Interviewer: The target is a bacterial DUF5615 domain-containing protein: MKFLIDAQLPRRFCDWLALAGHDALHTLDLPMGNRTTDAEIIEFADGQDRIVVTKDDDFVQSHLVHGQPRRLLLVATGNISNRELEILMNKNLLNITTALDTSHYVEVGREKLVCHG

The starting nanobody, numbered sequentially along its chain, is: EVQLVESGGGVVQPGGSLRLSCAASGFTFDISFMYWYRQAAGIERELIASITSKGITSYVDSVKGRFTISRDNSENTMYLQMNSLRAEDTGLYYCTALIVRRSSSGISSPALYWGQGTLVTVSS

Predicted structure:
Amino acid sequence: MKFLIDAQLPRRFCDWLALAGHDALHTLDLPMGNRTTDAEIIEFADGQDRIVVTKDDDFVQSHLVHGQPRRLLLVATGNISNRELEILMNKNLLNITTALDTSHYVEVGREKLVCHG
Amino acid sequence: EVQLVESGGGVVQPGGSLRLSCAASGFTFDISFMYWYRQAAGIERELIASITSKGITSYVDSVKGRFTISRDNSENTMYLQMNSLRAEDTGLYYCTALIVRRSSSGISSPALYWGQGTLVTVSS
């Protein structure tokens, strides 16, 4: 699967996805870096057929109201260390990607996945 | 082959205006994000303006309100309208394109491609 990781998530998130055979880009690697706006992230992701991965509820609002980003993975864990996030993602990645095959909007929490639409 | 050719640079008095153009070829222009960078002597290149494929623009504070980036996807051309020019705007102005290539193994490789630059001199 193809992903675009929002700047609020660690760069190593891309490495976790790449080790599992996925294509991941991070917003900090774009020319505007941390100044990349939500609208730019959405347009880049949708134009490249990428799933936006974020902790930011503003992307959920935009998805529900405007259908953009077209595909969304929300990291709904609250405060979490990078190590705990790594464990969570490695443990659940197959289930997450299976859910994303059939759902345009998936939430990953500490204890469950939620598929929307 | 990717080509980006800037034009429209020149010498102008402070407060003056210039319009830069960038003619693009060798890639799919209408889906690419485009950027203007500038470089003053002895300083690193700085990003000054960006435009998405659908025309969403962003600017750094030093040019905001004075410079306008635009694009014409039918002509494969990007523009920079520069108004109220100042001596500190003097430098070499580069057109750039963000091109994402995906290998047969499915790995994406985003890269900036650069033009040769066009010189802008604001003489006080």
């Amino acid at each position: 699967m193809k992903f675009l990781i929002d700047a609020q998530l660690p760069r190593r998130f891309c490495d976790w996805l790449a080790l599992a055979g996925h294509d991941a880009l991070h917003t900090l690697d774009l020319p505007m870096g941390n100044r990349t706006t939500d609208a730019e992230i959405i347009e880049f992701a949708d134009g490249q057929d990428r799933i936006v991965v974020t902790k930011d509820d503003d992307f959920v609002q935009s998805h529900l109201v405007h259908g953009q980003p077209r595909r969304l993975l929300l990291v709904a864990t609250g405060n979490i260390s990078n190590r705990e996030l790594e464990i969570l993602m490695n443990k659940n990645l197959l289930n997450i990607t299976t859910a994303l095959d059939t759902s345009h909007y998936v939430e990953v929490g500490r204890e469950k996945l939620v598929c929307h639409g | 082959e990717v080509q980006l050719v800037e034009s429209g640079g020149g010498v102008v008095q402070p407060g003056g205006s210039l319009r830069l153009s960038c003619a693009a070829s060798g890639f799919t222009f209408d889906i690419s994000f485009m950027y203007w960078y500038r470089q003053a002597a002895g300083i690193e290149r700085e990003l000054i303006a960006s435009i998405t494929s659908k025309g969403i623009t962003s600017y750094v504070d030093s040019v905001k309100g004075r410079f306008t980036i635009s694009r014409d996807n039918s002509e494969n051309t990007m523009y920079l309208q520069m108004n109220s020019l100042r001596a500190e705007d003097t430098g070499l102005y580069y057109c750039t394109a963000l091109i994402v290539r995906r290998s047969s193994s499915g790995i994406s490789s985003p890269a900036l491609y650069w033009g040769q630059g066009t010189l802008v001199t604001v003489s006080s």

Designer: Every structure and binding change here is a computed prediction rather than an observation.

Interviewer: The first round is S58N, in the binder's CDR2, where serine hydrogen-bonds to target E40. Would the binder bind better or worse?

Designer: Better, by prediction, so this becomes the baseline. Asparagine keeps that bond, adds one to the backbone of target R35, and rests against target M32 and E40. Its longer amide side chain seems to bridge the target's loop and helix.

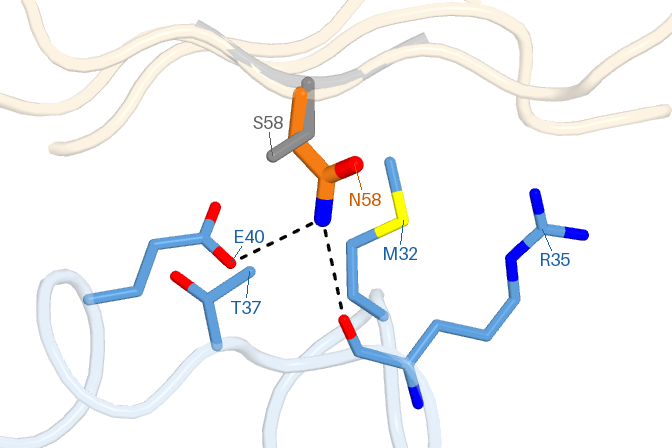
S58N beside target M32, R35, T37 and E40, with the old side chain gray, the new one orange and target residues blue. The close-ups each come from a single predicted structure, whose polar contacts are dashed; the discussion ignores those that don't recur across predictions.

Interviewer: N58E replaces that bridging asparagine with glutamate. Does binding get worse or better?

Designer: Much worse, the model suggests, so N58 stays. Glutamate lies against target T37 and makes neither hydrogen bond, while binder T52 and I56 lose contacts too. A negative charge next to target E40 is probably repelled.

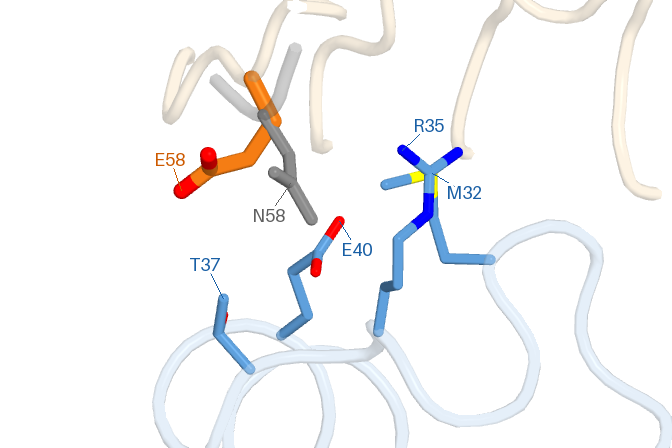
N58E with target M32, R35, T37 and E40.

Interviewer: In CDR3, binder S108 hydrogen-bonds to target D23 and R50 and touches L25. Which direction does binding move with S108A?

Designer: Sharply downward in the prediction, and serine is kept. Alanine still touches target L25, but the hydrogen bonds vanish, even the one from its backbone. The hydroxyl likely anchors this stretch of the loop.

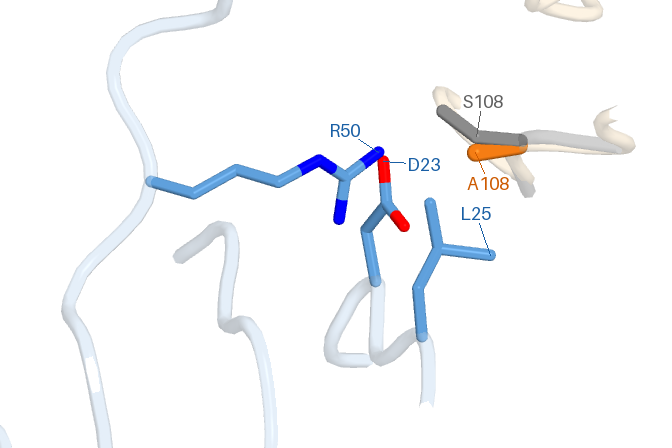
S108A with target D23, L25 and R50.

Interviewer: Binder T52, in CDR2, sits against target E40 and E43 and hydrogen-bonds to the latter. Is the effect of T52N on affinity positive, negative or null?

Designer: The computed effect is strongly negative, so T52 remains. The variant cannot be placed reliably on the target, which leaves no contacts to explain the result. Threonine's compact shape may simply fit this helix better.

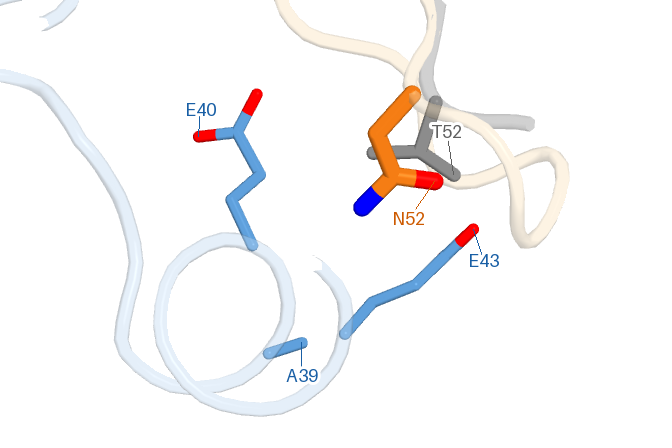
T52N laid onto the earlier design's pose, with target A39, E40 and E43.

Interviewer: Binder P110, in CDR3, touches target L25. Would the nanobody bind better or worse after P110I?

Designer: Better, as modelled, and I110 joins N58 in the baseline. Isoleucine reaches target D29 and L30 as well as L25, and binder L98 gains contact with target F44. A larger hydrophobic side chain presumably covers the two target leucines more fully.

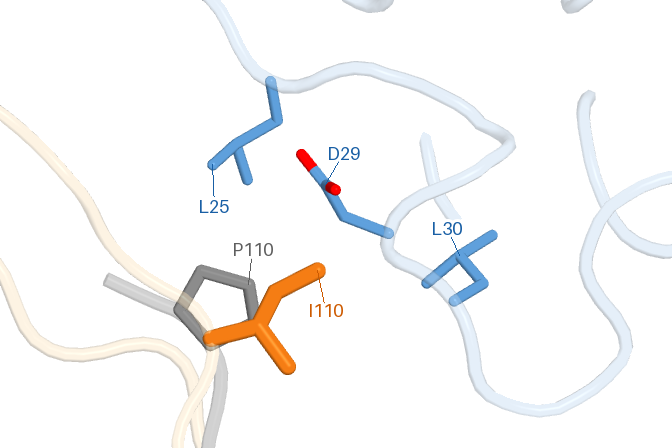
P110I with target L25, D29 and L30.

Interviewer: Next is F33R+N58V+R102I. Binder F33, in CDR1, lies against target E43 and F44, and binder N58 bonds to target R35 and E40. Binder R102, in CDR3, forms a salt bridge with target D23, close to the target's positive K2 and R50. Does binding get worse or better?

Designer: Far worse is the expectation, and the baseline holds. No dependable bound arrangement emerges. Losing the aromatic ring or the amide's hydrogen bonds could matter, but no single swap can be blamed.

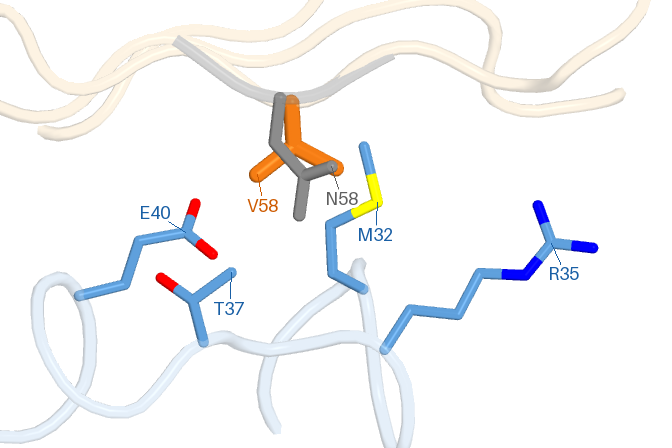
N58V laid onto the earlier design's pose, with target M32, R35, T37 and E40.

Interviewer: Binder L98, in CDR3, rests on target P31 and F44. Which way does binding move with L98G?

Designer: Predicted binding moves downward, so leucine stays. Glycine makes no lasting contact. Binder L112 also loses target P31, and binder S108 its backbone bond to target D23, although new contacts form elsewhere in the loop. Removing the side chain probably leaves a gap and lets CDR3 shift.

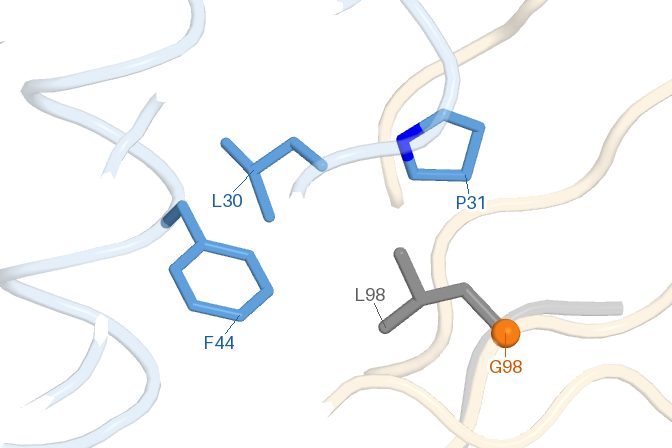
L98G with target L30, P31 and F44.

Interviewer: Now S53R+K54Y+I110H. Binder S53 and K54, in CDR2, both hydrogen-bond to target E43 through their backbones, and the serine does so through its side chain too. Binder I110 covers target L25, D29 and L30. Is the effect on affinity positive, negative or null?

Designer: Strongly negative in the model, and none of these swaps is kept. Where this variant would sit is uncertain, so contacts offer no explanation. A bulky arginine might disturb the turn around target E43, or histidine might suit the target's leucines less well, but this round cannot separate the causes.

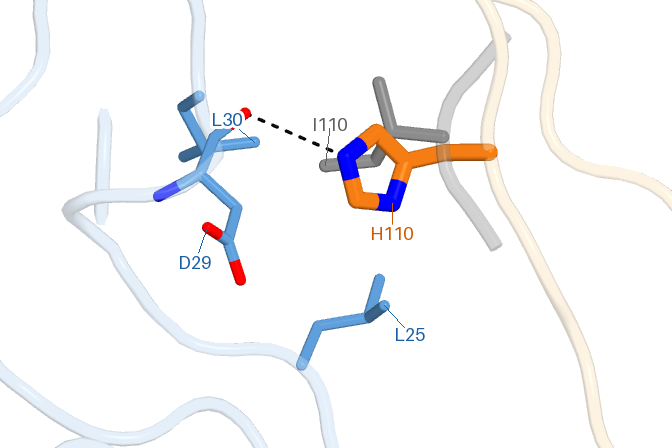
I110H with target L25, D29 and L30.

Interviewer: L98M returns to the binder leucine that touches target P31 and F44. Would the binder bind better or worse with methionine there?

Designer: Neither; predicted binding is similar, so the baseline keeps L98. Methionine holds on to target P31 and F44 and also reaches L30. Either hydrophobic side chain seems to fill the space adequately, and the extra contact brings no evident gain.

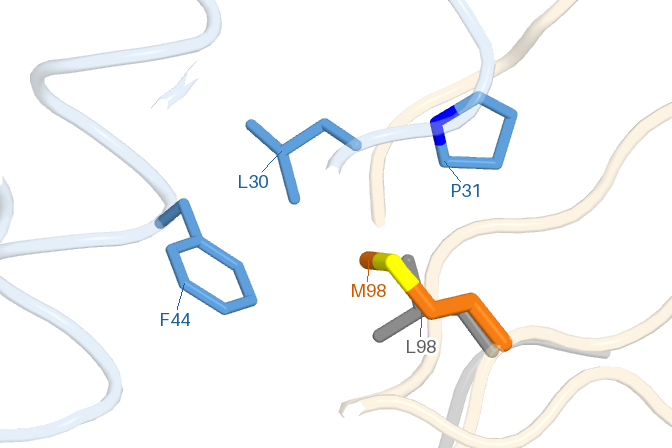
L98M with target L30, P31 and F44.

Interviewer: I110A puts alanine where the binder's isoleucine meets target L25, D29 and L30. Does binding get worse or better?

Designer: Much worse, by the computation, so I110 remains. Alanine only grazes target L25. Over in CDR2, binder N58 loses its bond to the backbone of target R35, and binder S50 comes away from target M32. A methyl group is probably too short to cover the leucines, and the whole nanobody may settle differently as a result.

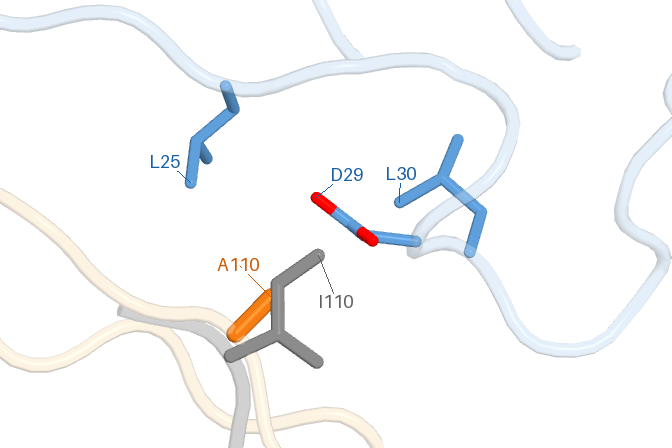
I110A with target L25, D29 and L30.

Interviewer: The next round is F33W+R102T+I110Y. Binder F33 touches target E43 and F44, binder R102 pairs with target D23 near K2 and R50, and binder I110 lies on target L25, D29 and L30. Which direction does binding move?

Designer: Upward in the prediction, and all three swaps enter the baseline. Tryptophan sits against target E40 and F44. Tyrosine keeps isoleucine's contacts, extends to target F44 and hydrogen-bonds to the backbone of target H26. Threonine has no stable contact, so the salt bridge goes, along with the crowding of positive charges. Binder L98 also stops touching target P31 and F44. The larger rings plausibly fill the space around target F44 better, though the credit belongs to the set.

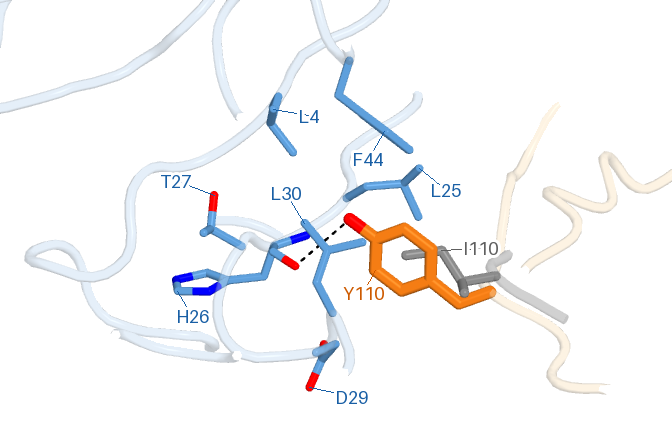
I110Y with target L4, L25, H26, T27, D29, L30 and F44.

Interviewer: Then comes T57K+I107Y+Y110E. Binder T57, in CDR2, just brushes target E40, and binder I107, in CDR3, lightly touches target H22 and D23. Binder Y110 has the contacts you have just described. Is the effect positive, negative or null?

Designer: The modelled effect is heavily negative, leaving the baseline unchanged. Lysine finds no steady partner, while the new tyrosine at 107 settles against target H22 and D23. Glutamate at 110 retains only target L25. A negative charge among hydrophobic residues and near target D29 is a reasonable suspect, but the other swaps may contribute.

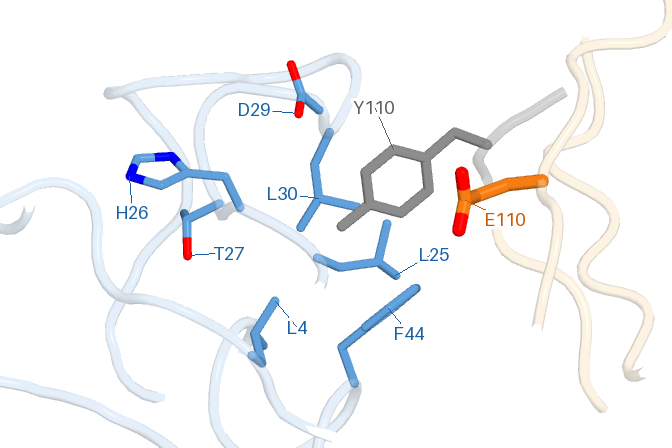
Y110E with target L4, L25, H26, T27, D29, L30 and F44.

Interviewer: Y110N changes only the binder tyrosine that spans target L25, D29, L30 and F44 and bonds to H26. Would the nanobody bind better or worse?

Designer: Worse, going by the prediction, so tyrosine stays. Asparagine hydrogen-bonds to target Q48 but gives up all of the tyrosine's contacts, and binder V100 loses target F44. A small polar side chain apparently cannot replace broad coverage of this patch, even when it finds a partner.

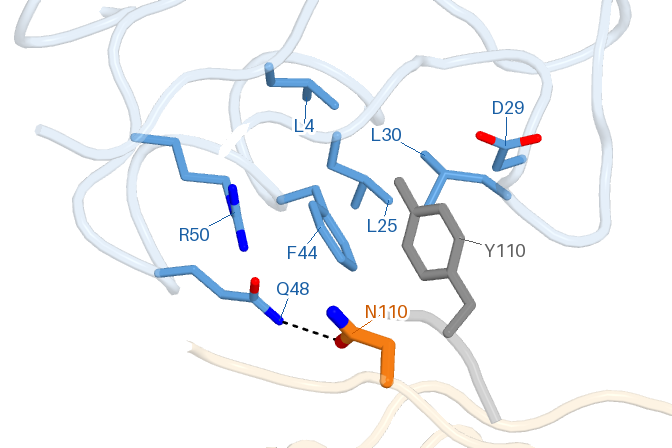
Y110N with target L4, L25, D29, L30, F44, Q48 and R50.

Interviewer: Next is K54N+N58L+G106A. Binder K54 holds target E43, binder N58 links target R35 and E40, and binder G106, in CDR3, skims target D23. Can you tell me whether binding gets worse or better?

Designer: It is expected to get far worse, and the baseline stands. The model gives no trustworthy placement to inspect. Leucine is close to asparagine in size but cannot make its side-chain hydrogen bonds, which may matter, although that swap is not isolated here.

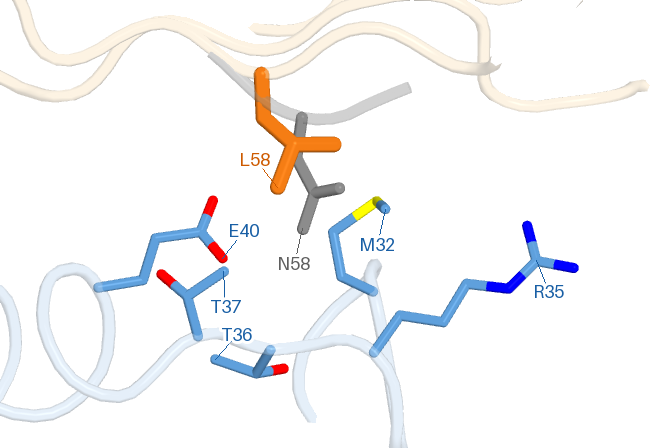
N58L with target M32, R35, T36, T37 and E40.

Interviewer: G106N+S108D+L112G lies entirely in CDR3. Binder G106 is at the edge of target D23, binder S108 bonds to target D23 and R50, and binder L112 rests on target P31. Which way does binding move?

Designer: Steeply downward, as computed, so these swaps are dropped. None of the new residues keeps a steady hold on the target. Binder Y110 picks up target P31 but loses L25 and its bond to H26. Aspartate may be repelled by target D23, and glycine may loosen the loop, but their shares are unknown.

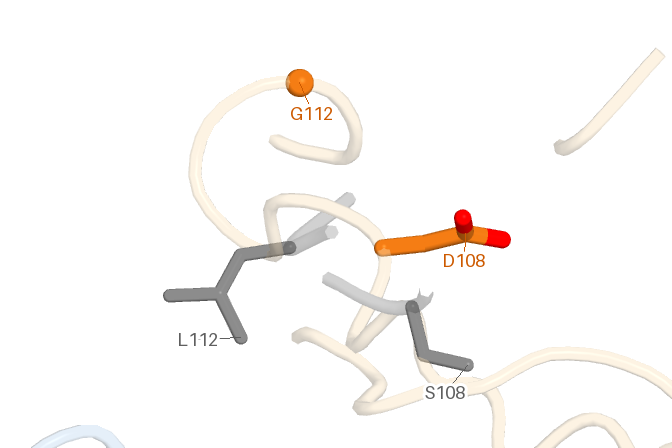
S108D+L112G, with the old binder laid onto the new pose and no target residue close enough to be drawn.

Interviewer: Binder W33 lies against target E40 and F44. Is the effect of W33V on affinity positive, negative or null?

Designer: Negative, by prediction, and tryptophan is retained. Valine scarcely reaches target F44. Binder S50 regains a hydrogen bond to target E40, while binder I56 loses contact with that residue. Being hydrophobic seems insufficient here without the reach of a large ring.

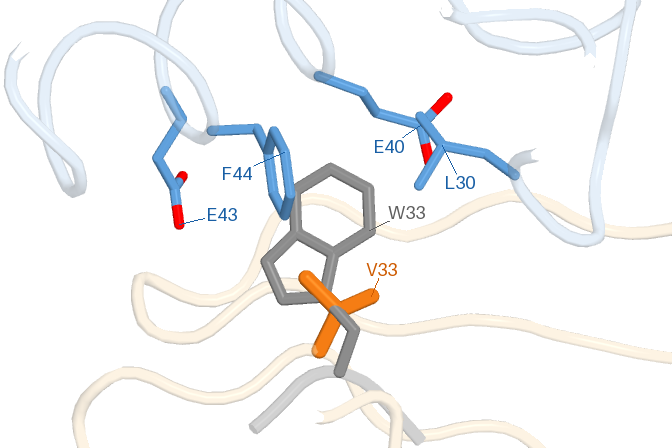
W33V with target L30, E40, E43 and F44.

Interviewer: Which design comes out best overall?

Designer: The one carrying F33W+S58N+R102T+P110Y relative to the start. It is predicted to bind far better than the starting nanobody, and its interface is modelled with confidence. Its sequence is: EVQLVESGGGVVQPGGSLRLSCAASGFTFDISWMYWYRQAAGIERELIASITSKGITNYVDSVKGRFTISRDNSENTMYLQMNSLRAEDTGLYYCTALIVRTSSSGISSYALYWGQGTLVTVSS

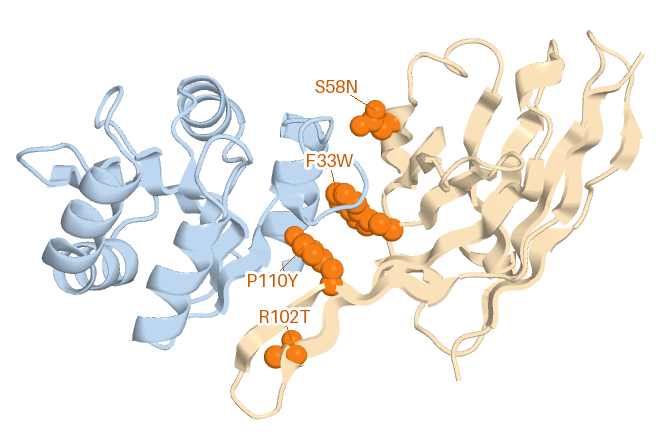
The whole final complex, with the target pale blue, the binder pale orange and the side chains that differ from the start as orange spheres.

Interviewer: What does this target want from a binder?

Designer: The predictions favor large side chains over the hydrophobic patch of target L25, L30 and F44, with well-placed hydrogen bonds around it. At binder position 110, isoleucine beats proline and alanine, and tyrosine belongs to the best combination and beats asparagine. At binder 33, tryptophan is preferred to valine. At binder 98, leucine or methionine does better than glycine, at least before the larger rings arrive.

For the polar contacts, they favor compact, neutral binder residues: N58 between target R35 and E40, T52 against target E43, and S108 between target D23 and R50. The best design also keeps the bonds from binder S53 and K54 to target E43, and manages without the salt bridge from binder 102. The predictions argue against an acid at binder 58, against losing the hydroxyl at 108 or putting asparagine at 52, and against small side chains at 33, 98 or 110.